The binder covers a mostly helical surface of carboxymuconolactone decarboxylase from Nostocales: two helical stretches and the loop between them, where hydrophobic side chains mingle with polar and charged ones.

Target sequence: MSKPLGYYTAYTPGDDSLLEKLQEEYGSTFEKISKREKLVILTVLASHLGCQLEGDVRSEIFAVAAEMRDQLSSPDQAGVMFAIISQIRWGQNAEPVHHS

The starting design is an 89-residue minibinder: SKLDEMKEVVEEKEQVALELIEQLKNREISVQDVLKKLARIAHGLLLKIAALHAEEPSDEIVDLFFDVDEWFFDQALKVYYVEKALEAQ

Predicted starting complex, target first:
């Protein structure tokens, strides 16, 4: 069962927030937004958050990402995305990497 | 057209990215600096393409959004291989 956005955010019904407006327009589970449109949103948000975070990124991570893109099924790609986002939000992350 | 103008901006930034990779090959810039610059250039382009779509919605603009995203990922992947080649010298 899909959970509404308020389950995953600090949204409170009646707070006149952006999330309230978006849920009114697109549904509380964003059911009125297509998979392709959801991927646009995710790409923008991931890129923004990535640009705001500090720390070096090992270049090999791009090879890992390419392996996942090329070898995982679409359902497993989505499952990996879910697992990674959960850890970013709940803090099971290695400390920022710094190279000189 | 506005789409044609956007494609010209994309091509300009693609040339900047290719120059960064050449600088890396010449050891004139660090891997981390290239990766950071690539990410920021790509993000800026995606925001501009999304803004264009909001003004003039079309499937072609969405296709450009994802094509640009994948192209810049391919450049970051290339950075990894350049780094490995430089380390093997």
């Amino acid at each position: 069962m899909s959970k509404p956005l308020g389950y995953y955010t600090a949204y409170t019904p009646g707070d006149d927030s952006l999330l309230e407006k978006l849920q009114e327009e697109y549904g509380s589970t964003f059911e009125k937004i297509s998979k392709r449109e959801k991927l646009v949103i995710l790409t923008v948000l991931a890129s923004h958050l990535g640009c705001q975070l500090e720390g070096d990124v090992r270049s090999e991570i791009f090879a890992v990402a390419a392996e996942m893109r090329d070898q995982l099924s679409s359902p497993d790609q989505a499952g990996v995305m879910f697992a990674i986002i959960s850890q970013i939000r709940w803090g099971q992350n290695a400390e920022p990497v710094h190279h000189s | 057209s506005k789409l044609d103008e956007m494609k010209e901006v994309v091509e300009e930034k693609e040339q900047v990215a290719l120059e960064l990779i050449e600088q890396l090959k010449n050891r004139e810039i660090s891997v981390q600096d290239v990766l950071k610059k690539l990410a920021r250039i790509a993000h800026g382009l995606l925001l501009k393409i999304a803004a264009l779509h909001a003004e003039e919605p079309s499937d072609e603009i969405v296709d450009l959004f994802f094509d640009v995203d994948e192209w810049f990922f391919d450049q970051a992947l290339k950075v990894y291989y350049v780094e490995k080649a430089l380390e093997a010298q």

Every structure and binding effect here comes from computation, not experiment. Each design makes substitutions in the parent, the best binder so far, and is compared with it.

Problem: Are F65S and L77V together bad news for binding?

Solution: Yes, predicted binding suffers. In the parent's third helix, Phe65 rests on target Val40, Thr43 and Val44, and Leu77 on target Phe62, Ala63 and Ala66. The variant cannot be placed reliably. Lost hydrophobic surface is a plausible cause, but neither substitution can be blamed alone.

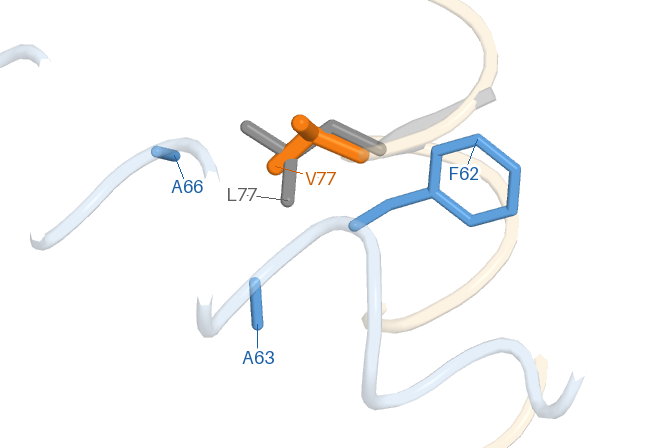
L77V beside target Phe62, Ala63 and Ala66, with the old side chain gray, the new one orange and target residues blue. In every panel, a dashed line is a polar contact in that particular model; the discussion ignores those that don't recur across predictions.

Problem: What does H43I do to affinity for the target?

Solution: It lowers predicted affinity sharply. His43, in the binder's second helix, hydrogen-bonds to target Ser47 and lies against His48 and Cys51. Isoleucine offers neither a flat ring nor a polar group, which may explain why no dependable binding position emerges.

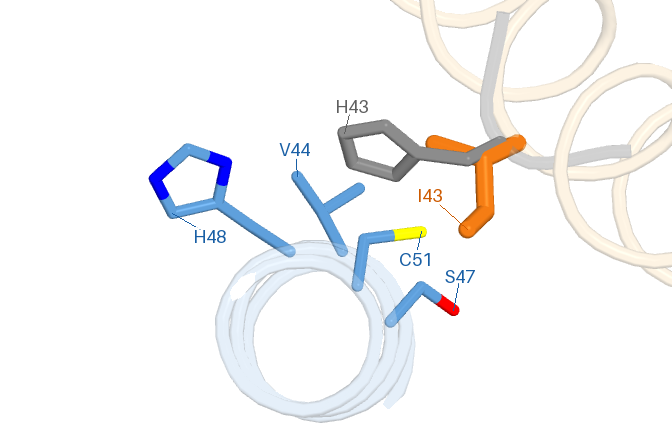
H43I with target Val44, Ser47, His48 and Cys51.

Problem: Up, down or flat: binding after E83R?

Solution: Down, by prediction. Late in the binder's third helix, glutamate and arginine both hydrogen-bond to target Ser59. The charge reverses, but the contacts do not explain the loss.

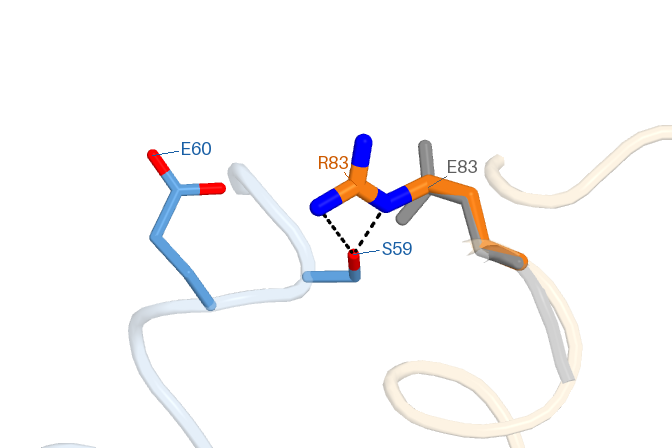
E83R near target Ser59 and Glu60.

Problem: How does predicted affinity change with F66L?

Solution: It falls. The binder's Phe66 covers target Leu39 and Val40, whereas leucine only grazes target Arg36. The smaller side chain apparently cannot reach that hydrophobic patch.

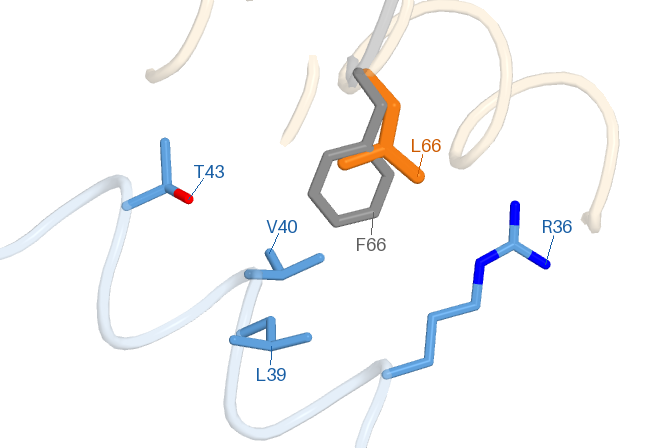
F66L with target Arg36, Leu39, Val40 and Thr43.

Problem: Is F73Y affinity-enhancing, affinity-reducing or affinity-neutral?

Solution: Affinity-reducing, in the model. The binder's Phe73 nestles among target Phe62, Ala65, Ala66 and Arg69. Tyrosine keeps these contacts and hydrogen-bonds to the backbone of target Phe62 and Ala66, but binder Leu77 loses touch with Phe62. The new bonds may not repay the cost of burying a hydroxyl.

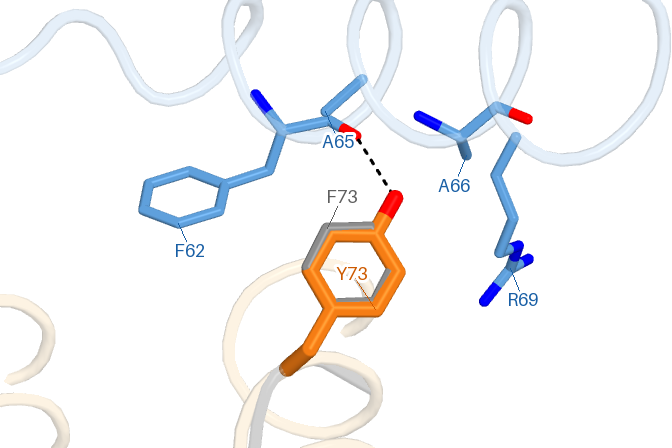
F73Y among target Phe62, Ala65, Ala66 and Arg69.

Problem: Would you keep the A76V variant or drop it?

Solution: Drop it; predicted binding suffers badly. The binder's Ala76 sits against target Phe62, and with valine the complex becomes uncertain. A branched side chain probably crowds the target's ring.

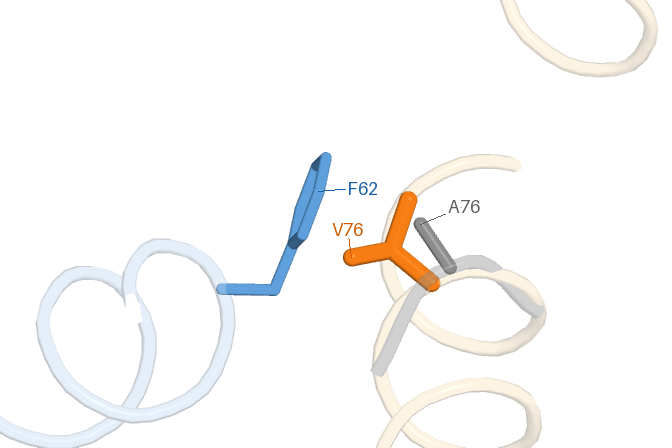
A76V, laid onto the parent's pose, beside target Phe62.

Problem: Does L35A spell trouble for binding?

Solution: Yes, predicted binding drops steeply. From the binder's second helix, Leu35 leans on target Ser59 and Phe62. The alanine variant has no convincing placement, presumably because a methyl group leaves that space empty.

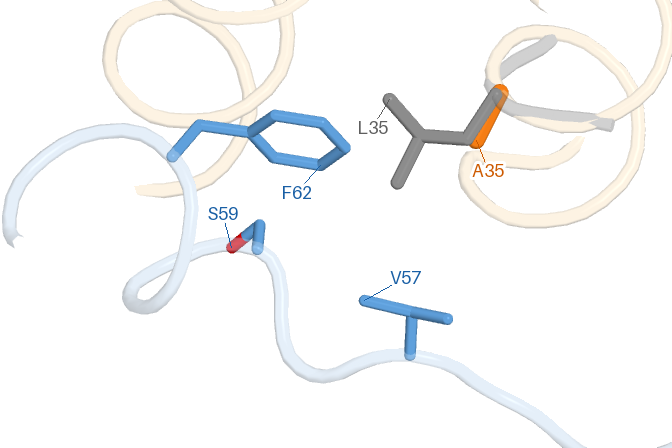
L35A with target Val57, Ser59 and Phe62.

Problem: What does L35F do to affinity?

Solution: It lowers predicted affinity. Phenylalanine meets target Ser59 and Phe62 just as leucine does, so the contacts give no clear reason. With alanine also losing, the site seems to favor leucine's size and shape.

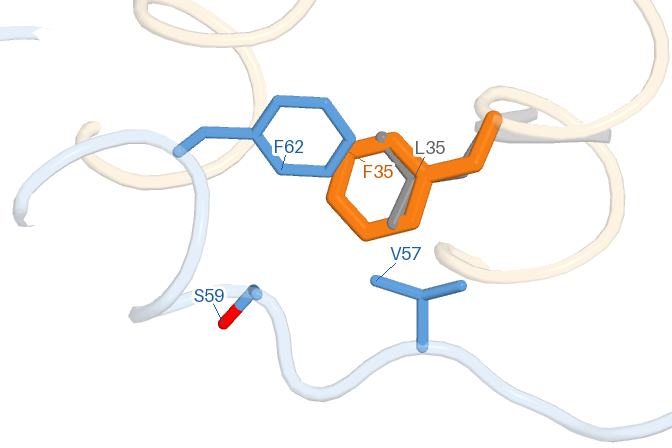
L35F with target Val57, Ser59 and Phe62.

Problem: Does binding go up, go down or stay flat after R40L with V62Q?

Solution: Down, as computed. In the parent, binder Arg40 hydrogen-bonds to the backbone of target Cys51, and binder Val62 touches target Arg36. Leucine cannot make that bond, and glutamine replaces a hydrophobic group with a polar one. The variant's position is doubtful, and either change could be responsible.

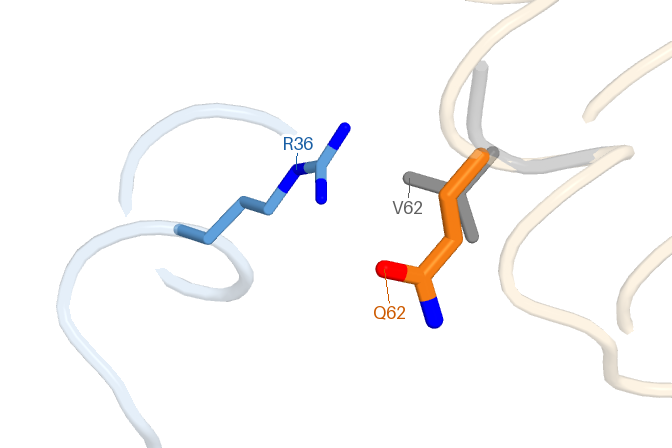
V62Q beside target Arg36.

Problem: What change in predicted affinity follows Q32L with A76V?

Solution: It falls a long way, and the model settles on no trustworthy arrangement. Binder Gln32 lies against the target loop at Asp56 and hydrogen-bonds to the backbone of Val57, a bond leucine cannot form. But A76V is very damaging alone, so we learn little about Q32L.

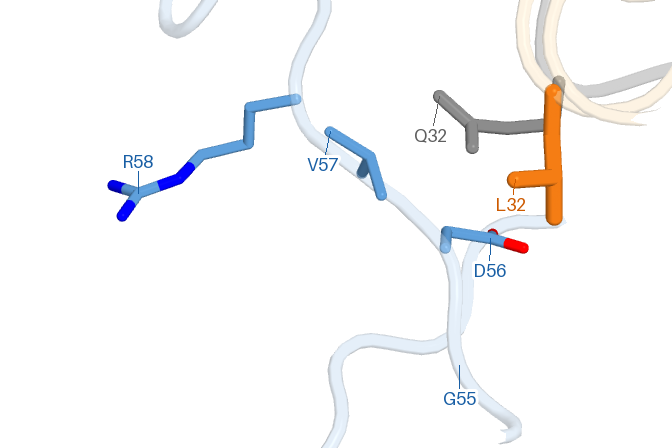
Q32L, laid onto the parent's pose, with target Gly55, Asp56, Val57 and Arg58.

Problem: Does A76G enhance affinity, reduce it or leave it alone?

Solution: It enhances predicted affinity, and this design becomes the parent. Alanine presses on target Phe62, while glycine merely brushes it. Glycine usually destabilizes a helix, but the order of glycine over alanine over valine suggests that room for the target's ring matters more here.

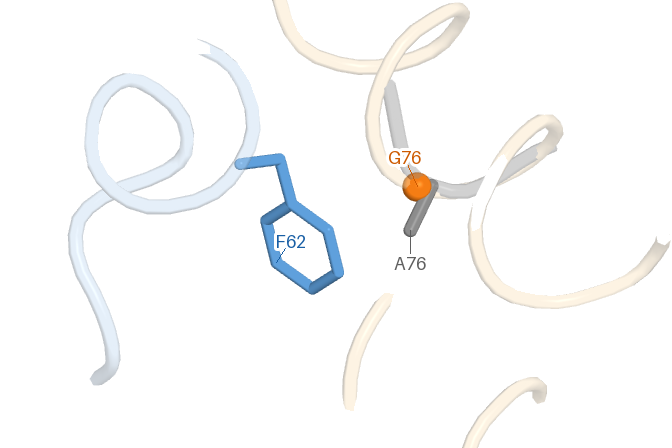
A76G beside target Phe62.

Problem: With Gly76 in the binder, would you keep F73Y or drop it?

Solution: Drop it; predicted binding suffers again. Tyrosine retains phenylalanine's contacts and adds the same bonds to the backbone of target Phe62 and Ala66. This time binder Leu77 loses nothing, so the hydroxyl itself is the likelier problem.

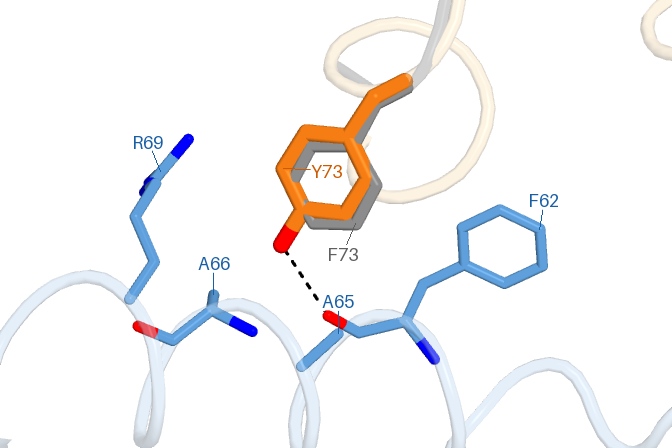
F73Y with target Phe62, Ala65, Ala66 and Arg69.

Problem: Is Y80H bad news for binding?

Solution: No, good news: predicted binding rises, and His80 joins the parent. In the binder's third helix, Tyr80 lies across target Ser59, Glu60 and Ala63. Histidine gives up Ala63 but stays against the other two, hydrogen-bonding to Ser59 and the backbone of Glu60. A compact polar ring seems to suit this polar helix end.

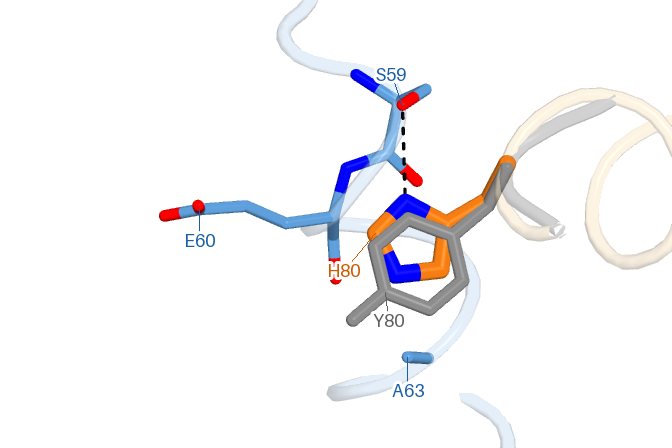
Y80H with target Ser59, Glu60 and Ala63.

Problem: What does A39L do to affinity for the target?

Solution: It lowers predicted affinity greatly. Ala39, in the binder's second helix, skims target Cys51, and leucine makes fuller contact. That contact may amount to crowding where the helix passes close to the target.

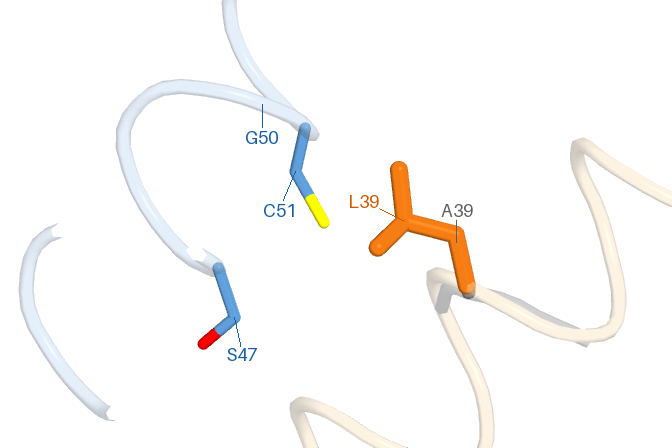
A39L with target Ser47, Gly50 and Cys51.

Problem: Up, down or flat: binding after A42K with F65L?

Solution: Up, by prediction, and both pass into the parent. Binder Ala42 has no lasting target contact, while lysine just reaches target Ser47. Leu65 trades phenylalanine's broad contact with target Val40, Thr43 and Val44 for a light touch on the first two, and binder Asp69 now settles against Thr43. The helix may seat better, but neither substitution can claim the gain alone.

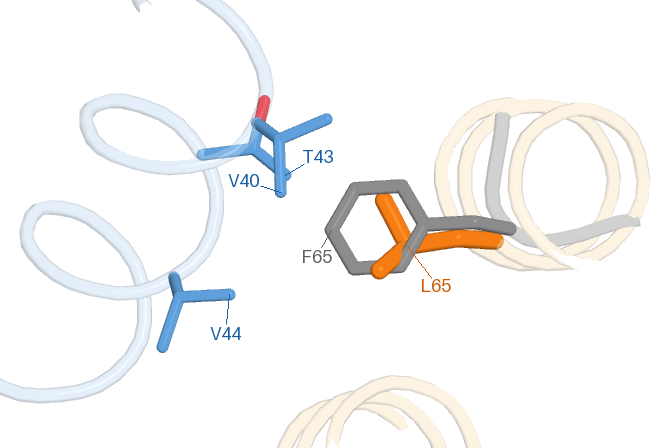
F65L with target Val40, Thr43 and Val44.

Problem: How does predicted affinity respond to V31Q with F66I?

Solution: It falls steeply. Binder Val31 only grazes target Ser59; glutamine rests against it and forms a hydrogen bond, while binder Glu83 loses its own bond there. Ile66 abandons target Leu39 and Val40, scarcely reaching Arg36. Binder Lys36 gains a salt bridge to target Asp56, and binder Leu65 closes on target Val40, evidently without compensating. The result with F66L makes the missing ring a suspect, though V31Q may contribute.

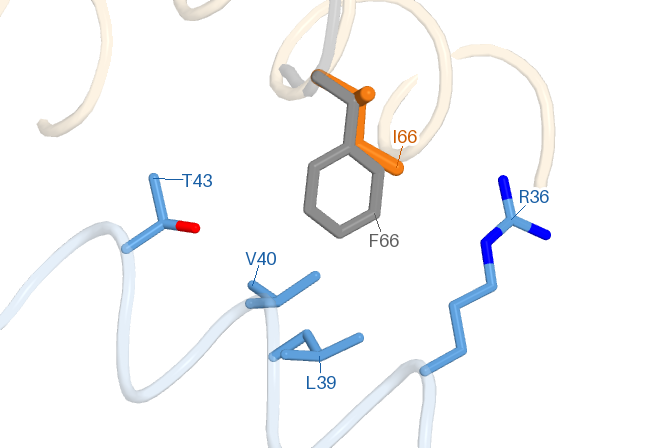
F66I with target Arg36, Leu39, Val40 and Thr43.

Problem: How would you categorise the effect of R40K with F73V on affinity?

Solution: Affinity-reducing, as modelled. In this parent, binder Arg40 has only slight contact with target Cys51, as does lysine. Val73 keeps just a trace of phenylalanine's contacts, at target Phe62 and Arg69, and binder Leu77 slips off target Phe62 and Ala66. Binder Asp59 gains a salt bridge to target Arg36, and binder Leu65 meets target Thr43 more firmly. The vacated ring site is the likelier cause, though the substitutions are not separated.

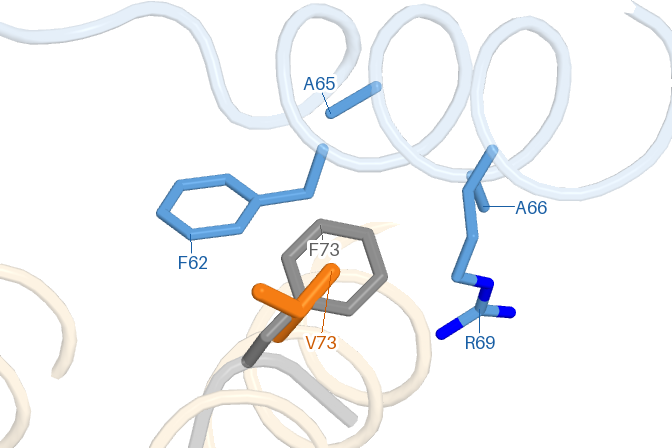
F73V among target Phe62, Ala65, Ala66 and Arg69.

Problem: Would you keep or drop L65Q?

Solution: Drop it; predicted binding suffers severely. Leucine lightly touches target Val40 and Thr43, and glutamine target Val40 and Val44. Contact is sparse either way, so the penalty probably comes from putting an amide on a hydrophobic patch.

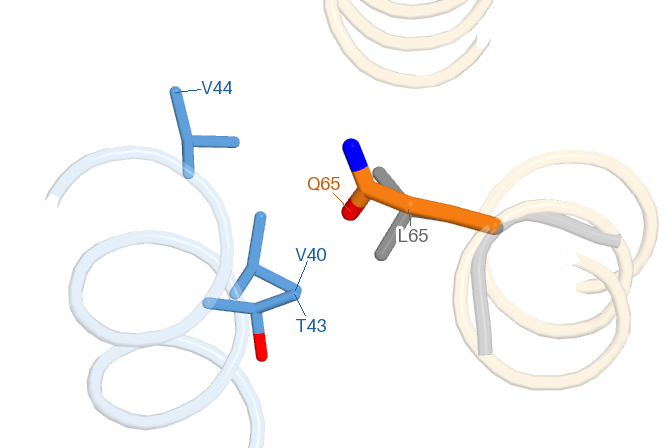
L65Q with target Val40, Thr43 and Val44.

Problem: Is I21V bad news for binding?

Solution: No, it is neutral news: predicted binding stays about level, and the parent stands. At this position in the binder's first helix, neither isoleucine nor valine has steady contact with the target.

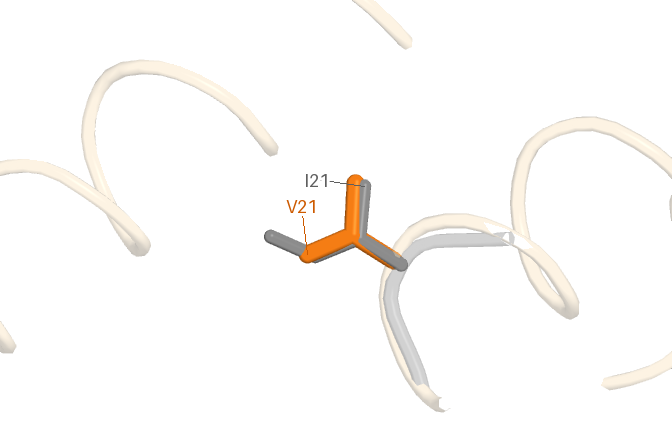
I21V, with no target residue close enough to draw.

The best design overall carries A42K, F65L, A76G and Y80H. Its interface is confidently modelled, and it is predicted to bind far better than the start.

Final sequence: SKLDEMKEVVEEKEQVALELIEQLKNREISVQDVLKKLARIKHGLLLKIAALHAEEPSDEIVDLLFDVDEWFFDQGLKVHYVEKALEAQ

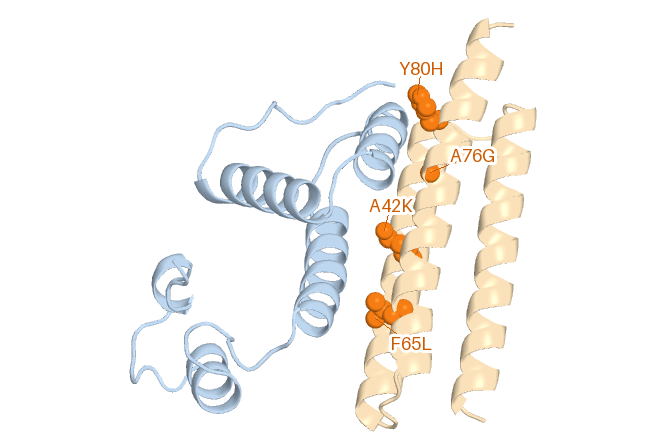
The final complex, with the target pale blue, the binder pale orange and side chains that differ from the start as orange spheres.

What does this target want? The predictions favor a close hydrophobic fit around target Phe62, supplied by binder Leu35, Phe73 and Leu77, with Gly76 leaving room. They favor binder Phe66 over target Leu39 and Val40, and a nonpolar residue at binder position 65, where leucine does well alongside Lys42.

At the polar sites they favor binder His43 at target Ser47, and binder His80 and Glu83 at target Ser59. The best design also retains binder Gln32 on the target loop and salt bridges from binder Asp63 to target Arg36 and from binder Glu70 and Asp74 to target Arg69, though none is tested alone.

In the binder, the predictions argue against extra bulk at 39 or 76, a smaller or larger residue at 35, a hydroxyl at 73, an amide at 65, and giving up the rings at 43, 66 or 73.